The target is a DNA-binding protein of the MmcQ/YjbR family from Fimbriimonas ginsengisoli.

Target sequence: MDSVNSHFPTIQAHCLSKPNAYEDYPWGDTVWKVKPKDKIFCFGGVDSDKITVKATQDEQAALTQLPGIVPAPYLARHGWISVDLAEPQNAEMALELIDRSYELVVSPPKKSKVHPQPS

Starting minibinder sequence: QFEEIVRIIIRRAKGYSDDLAEKIEEIFEEESDPEDVLIRFIILFKKNPEARPLLYLFIYLRSSQ

Folding the sequences together gives this model.
Amino acid sequence: MDSVNSHFPTIQAHCLSKPNAYEDYPWGDTVWKVKPKDKIFCFGGVDSDKITVKATQDEQAALTQLPGIVPAPYLARHGWISVDLAEPQNAEMALELIDRSYELVVSPPKKSKVHPQPS
Amino acid sequence: QFEEIVRIIIRRAKGYSDDLAEKIEEIFEEESDPEDVLIRFIILFKKNPEARPLLYLFIYLRSSQ
């Protein structure tokens, strides 16, 4: 049975390795945000063994079939997942999930009506 | 309207404490994306469980637009 409290330094280092990423501590919890829009791409992990990251809704549906990954409370309709780092395979996968969340936050999928453009 | 929801939540938060109301005002001033506002609320009310009904009210008001 692996210790879950040792994962935070790895998660923190990985989040901070992303371009323009920084951390903030709203009331003792940790969020990782990215400039220039200061959007959150990962949070949690200080006093729990869980982190929360964004995925697409299709990715969320697939990922939540794995042990220790569930739709994030209150945020599920936005594609967020809660990842339990107590599951050993999740601790490794978390780095890729952080990368994906970062990508989605920096370059969100557009949801727009198609408009004819004059040429 | 999101701005009306903001005013309701801030008014109710003053009933708990001025400090909580100031933190909620800070969230609404600092975050421009409603998704990030919700994340900050979840964090705030995890640390302030006595005021968690405000989180439920915020979610309810947003869903009942």
């Amino acid at each position: 049975m692996d210790s879950v409290n040792s994962h935070f330094p790895t998660i923190q280092a990985h989040c901070l390795s992303k371009p323009n990423a920084y951390e903030d501590y709203p009331w003792g919890d940790t969020v990782w945000k990215v400039k220039p829009k200061d959007k959150i791409f990962c949070f949690g992990g200080v006093d729990s063994d869980k982190i929360t990251v964004k995925a697409t809704q299709d990715e969320q549906a697939a990922l939540t079939q794995l042990p220790g990954i569930v739709p994030a409370p209150y945020l599920a309709r936005h594609g967020w997942i809660s990842v339990d780092l107590a599951e050993p395979q999740n601790a490794e996968m978390a780095l890729e999930l952080i990368d994906r969340s970062y990508e989605l936050v920096v370059s969100p999928p557009k949801k727009s009506k198609v408009h004819p453009q004059p040429s | 309207q999101f701005e009306e929801i903001v005013r309701i939540i801030i008014r109710r938060a003053k009933g708990y404490s001025d400090d909580l109301a100031e933190k909620i005002e800070e969230i609404f001033e600092e975050e421009s994306d409603p998704e990030d506002v919700l994340i900050r609320f979840i964090i705030l009310f995890k640390k302030n469980p006595e005021a968690r009904p405000l989180l439920y009210l915020f979610i309810y008001l947003r869903s009942s637009q």

All structures and binding effects described here are computed predictions, not laboratory measurements.

## Candidate 1: positions 31, 38, 39 and 40

Four binder residues change: E to W at position 31, L to F at 38, I to V at 39 and R to P at 40. On the target, E31 pairs with K33, L38 touches L75, I39 meets I40, F43, L75 and W80, and R40 lies against P26 and I40.

Predicted binding is reduced, and the starting design remains the running best. No reliable bound arrangement emerges. Proline may disrupt the binder's third helix, but no single substitution can be blamed.

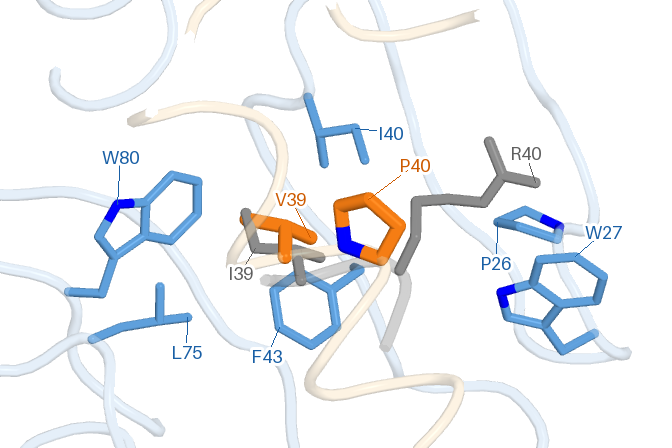
I to V at 39 and R to P at 40 (old side chains gray, new orange), with target P26, W27, I40, F43, L75 and W80 in blue. Dashes in these pictures mark polar contacts in a single prediction; the description keeps to bonds found in a majority of the models.

## Candidate 2: position 40

The substitution is R to M at position 40, in helix 3. Besides touching target P26 and I40, the arginine holds its positive charge near the target's K33.

This candidate is predicted to bind far more tightly and becomes the running best. Methionine keeps both contacts and adds target W27. A flexible, uncharged chain probably suits this nonpolar patch while removing the repulsion.

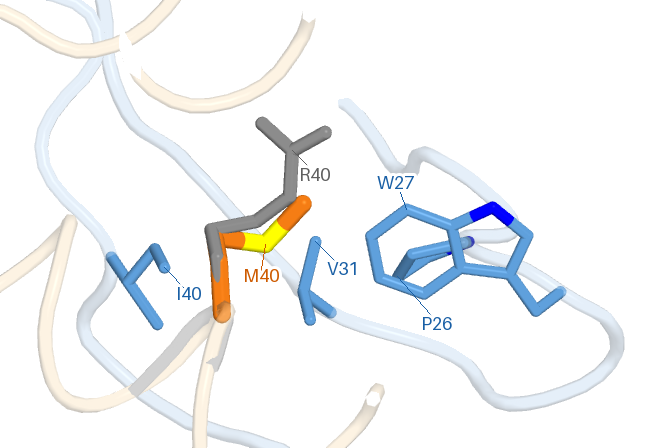
R to M at 40, with target P26, W27, V31 and I40.

## Candidate 3: position 11

In helix 1, R to A at position 11 shortens a side chain that has no lasting contact with the target.

Predicted binding is essentially unchanged, and the substitution is dropped. Alanine makes no contact either.

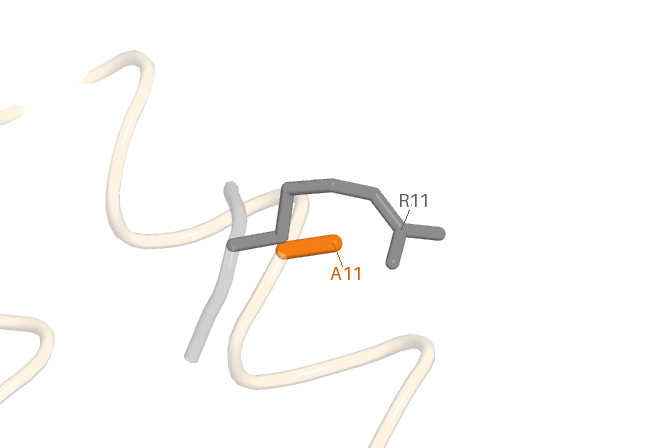
R to A at 11, with no target residue near enough to show.

## Candidate 4: position 36

The binder's D36, in helix 3, rests against target I40. The substitution is D to N at position 36.

Predicted binding is improved, giving a new running best. Asparagine keeps that contact and hydrogen-bonds to the backbone of target D38 and I40. Its amide can donate hydrogen bonds, as a charged aspartate cannot, which likely explains the gain. Elsewhere, binder Y56 gains a hydrogen bond to target Y74, while binder K47 loses its salt bridge to target D47.

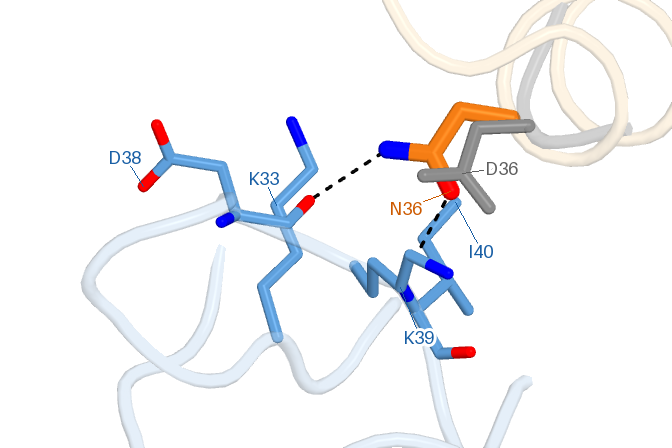
D to N at 36, with target K33, D38, K39 and I40.

## Candidate 5: position 40

Next comes M to I at position 40. In the running best, the methionine touches target P26 and W27.

The candidate scores below the running best, so methionine stays. Isoleucine meets target P26 and I40 but misses W27, and binder I43 loses contact with target F43. Both residues are nonpolar, so shape probably matters: the branched chain has less reach and flexibility.

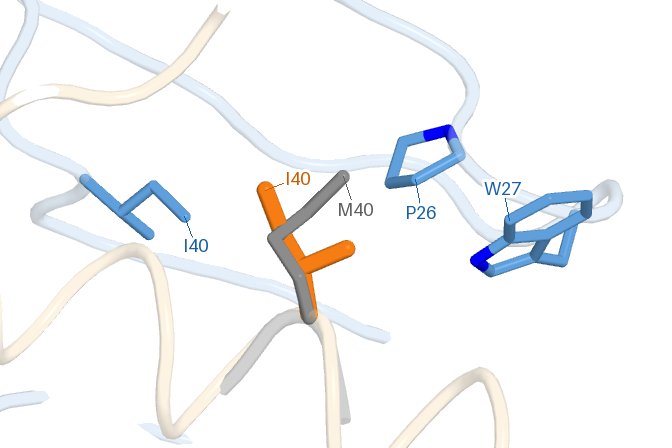
M to I at 40, with target P26, W27 and I40.

## Candidate 6: position 63

S to A at position 63 removes a hydroxyl in helix 4 that does not engage the target.

Predicted binding stays about level, and serine is retained. The alanine only grazes target R77, apparently too lightly to matter.

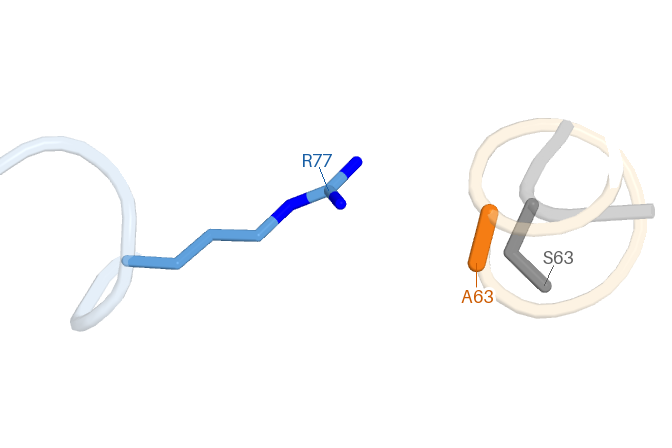
S to A at 63, with target R77.

## Candidate 7: position 30

E to K at position 30 reverses a charge in helix 2, where the glutamate has no persistent target partner.

The candidate scores about the same as the running best and is set aside. Lysine finds no partner either. Binder K47 regains its salt bridge to target D47, without evident benefit.

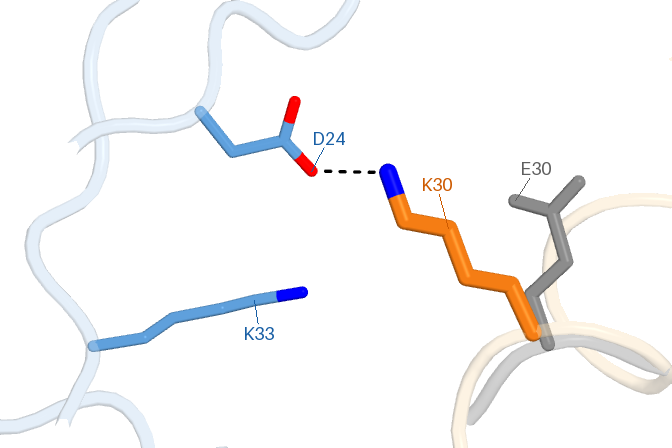
E to K at 30, with target D24 and K33.

## Candidate 8: positions 40, 42, 46 and 56

This candidate combines M to I at position 40, I to Y at 42, K to M at 46 and Y to K at 56. On the target, M40 touches P26 and W27, I42 meets Y74 and L75, K46 brushes D29, and Y56 lies against Y74 and hydrogen-bonds to it.

Predicted binding is weaker, and none is kept. Y42 adds target F43 and P73, but M46 and K56 hold no contacts, and binder I43 loses target P26 and W27. Isoleucine at 40 was unfavorable alone and may contribute here; the other effects cannot be separated.

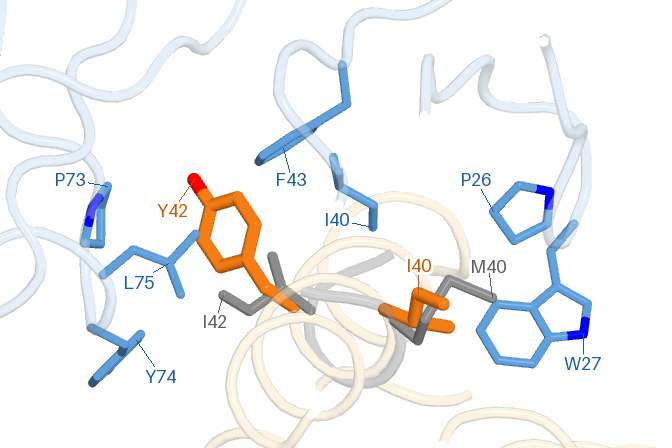
I to Y at 42 and M to I at 40, with target P26, W27, I40, F43, P73, Y74 and L75.

## Candidate 9: position 23

The substitution K to Q at position 23 alters a helix 2 residue lying against target W27.

There is no appreciable change in predicted binding, so lysine stays. Glutamine touches the same ring, suggesting that this contact needs no charge.

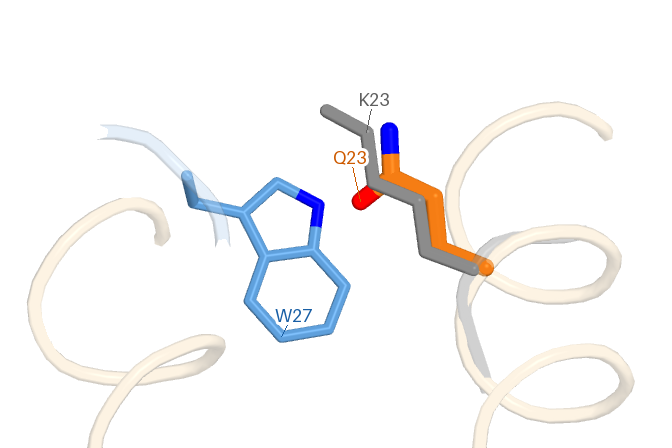
K to Q at 23, with target W27.

## Candidate 10: positions 3, 30, 35 and 52

The substitutions are E to R at position 3, E to K at 30, E to M at 35 and R to E at 52. Binder E3 and E30 make no regular contacts. E35 forms a salt bridge with target K54 and touches and hydrogen-bonds to target H78, while R52 skims target Y74.

The candidate is superior by the score, and all four enter the running best. M35 gives up the polar bonds and settles against target H78 and W80. E52 hydrogen-bonds to target Y74 as binder Y56 loses that bond. Since R3 and K30 touch nothing, and K30 alone was neutral, positions 35 and 52 are the likelier contributors, though neither is tested alone.

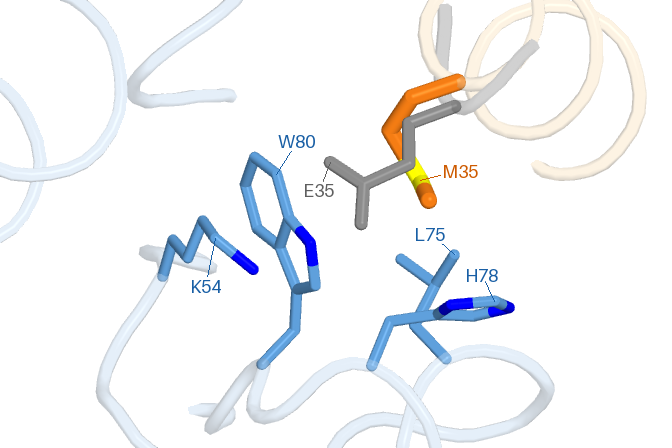
E to M at 35, with target K54, L75, H78 and W80.

## Candidate 11: position 27

I to T at position 27 places a smaller, polar residue in helix 2, where isoleucine leans on target W27.

Predicted binding is little changed, and isoleucine remains. Threonine hardly reaches the ring, but binder M40 regains contact with it and binder K47 hydrogen-bonds to that residue's backbone, perhaps compensating.

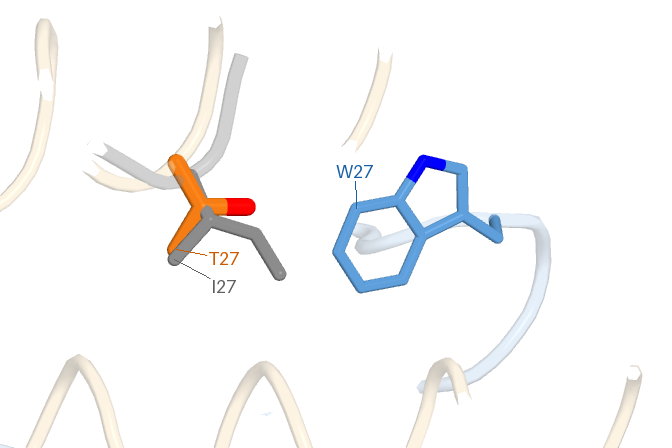
I to T at 27, with target W27.

## Candidate 12: positions 30, 38, 46 and 56

Here the changes are K to D at position 30, L to F at 38, K to Y at 46 and Y to F at 56. Neither lysine has a stable partner; L38 touches target L75, and Y56 touches target Y74.

This candidate is predicted to bind more weakly and is discarded. D30 remains free, F38 meets target Y74 and L75, Y46 brushes target P73 and Y74, and F56 keeps target Y74. These contacts do not explain the decline.

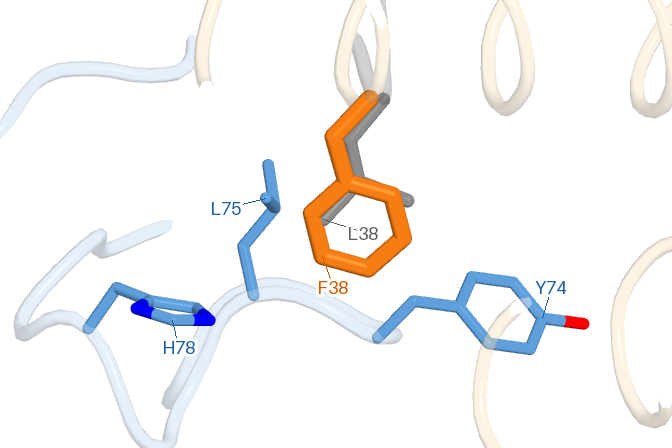
L to F at 38, with target Y74, L75 and H78.

## Candidate 13: position 36

N to D at position 36 restores the starting residue. The asparagine touches target I40 and bonds to the backbone of target D38 and I40.

Predicted binding is greatly reduced, so asparagine stays. Aspartate touches target K39 and I40 and keeps the I40 backbone bond, but loses the one to D38. As in candidate 4, the neutral hydrogen-bond donor appears to be the better match.

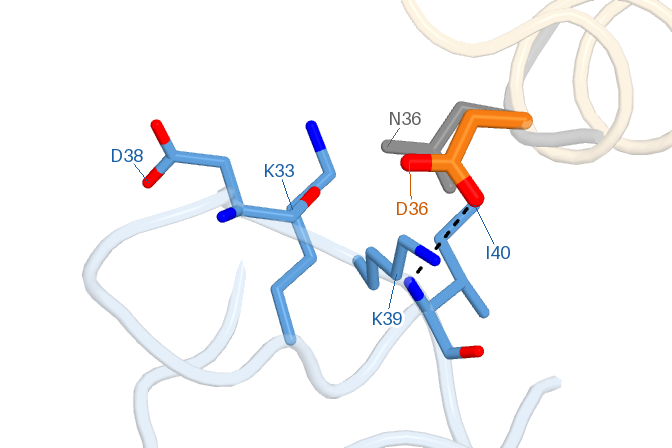
N to D at 36, with target K33, D38, K39 and I40.

## Candidate 14: position 42

I to V at position 42 trims one carbon from a helix 3 residue touching target Y74 and L75.

The score is comparable, and the running best stands. Valine preserves both contacts, so the extra carbon seems dispensable.

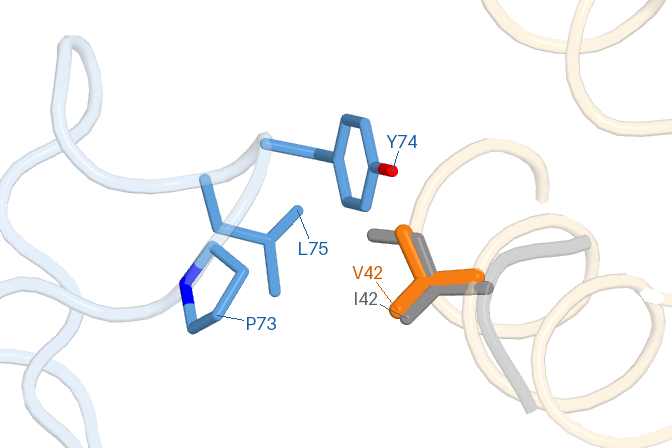
I to V at 42, with target P73, Y74 and L75.

## Candidate 15: position 64

Near the end of helix 4, S to Q at position 64 lengthens a residue that stays clear of the target.

Predicted binding holds steady, and the substitution is not adopted. Glutamine likewise finds nothing to hold.

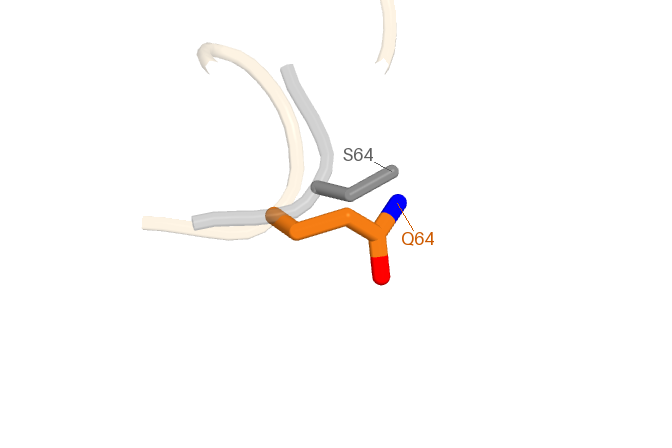
S to Q at 64, with no target residue near enough to show.

## Candidate 16: position 36

N to Y at position 36 puts an aromatic ring in place of the amide that bonds to the backbone of target D38 and I40.

The candidate is far inferior by the score, and asparagine is kept. Tyrosine lies against target K39 and I40 but makes neither backbone bond, and binder E31 switches its salt bridge from target K33 to K39. Bulk apparently cannot replace well-placed hydrogen bonds here.

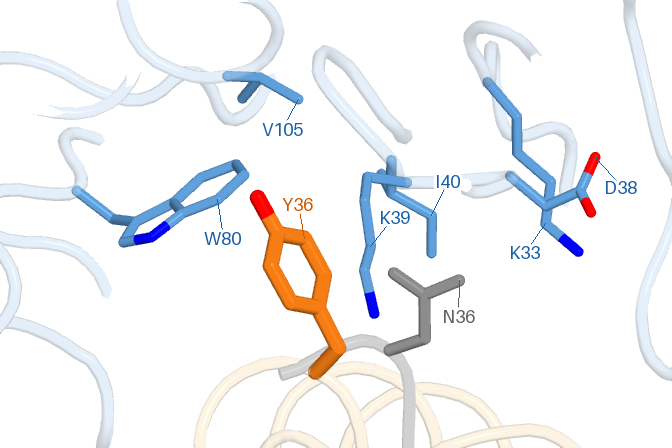
N to Y at 36, with target K33, D38, K39, I40, W80 and V105.

## Candidate 17: position 56

Y to D at position 56 removes a helix 4 ring that rests on target Y74.

Predicted binding is about the same, and tyrosine stays. Aspartate makes only a glancing contact with target Y74. Binder I42, E52, L55 and I59 also meet that residue, which may make this ring expendable.

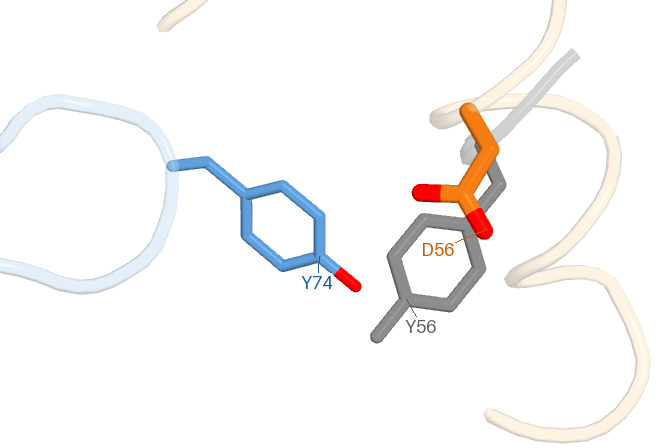
Y to D at 56, with target Y74.

## What the target favors

The overall best is candidate 10, predicted to bind far more tightly than the starting design. It carries R3, K30, M35, N36, M40 and E52.

Final sequence: QFREIVRIIIRRAKGYSDDLAEKIEEIFEKESDPMNVLIMFIILFKKNPEAEPLLYLFIYLRSSQ

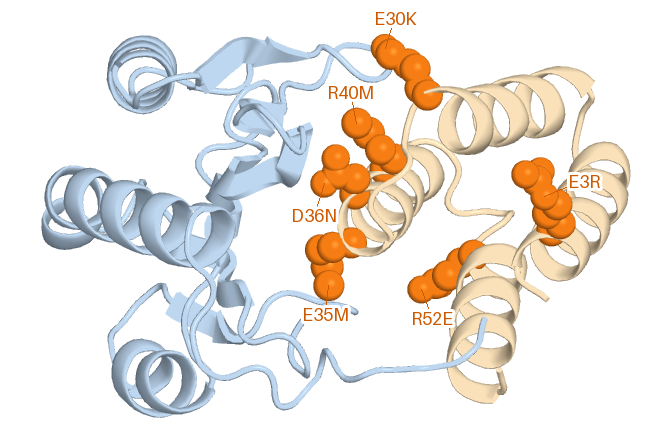
The final complex, with the target pale blue, the binder pale orange and side chains that differ from the start as orange spheres.

The predictions favor a largely nonpolar face on binder helix 3. I39 sits among target I40, F43, L75 and W80, while L38, I42, I43 and L44 extend the contact from target Y74 and L75 across to P26 and W27. Position 40, beside target P26, does best with flexible, uncharged methionine. Position 36 favors asparagine, which bonds to the backbone of target D38 and I40. Methionine at 35, against target H78 and W80, and glutamate at 52, bonded to target Y74, are supported only as part of a group.

Salt bridges join binder E31 to target K33 and binder K47 to target D29 and D47, though their value is not isolated. Positions 11, 23, 27, 30, 42, 56, 63 and 64 each tolerate the single substitution tried.

The predictions argue against arginine or isoleucine at 40 and against aspartate or tyrosine at 36. Proline within helix 3 and several added aromatic rings at once also warrant caution, although both appear only in combined substitutions.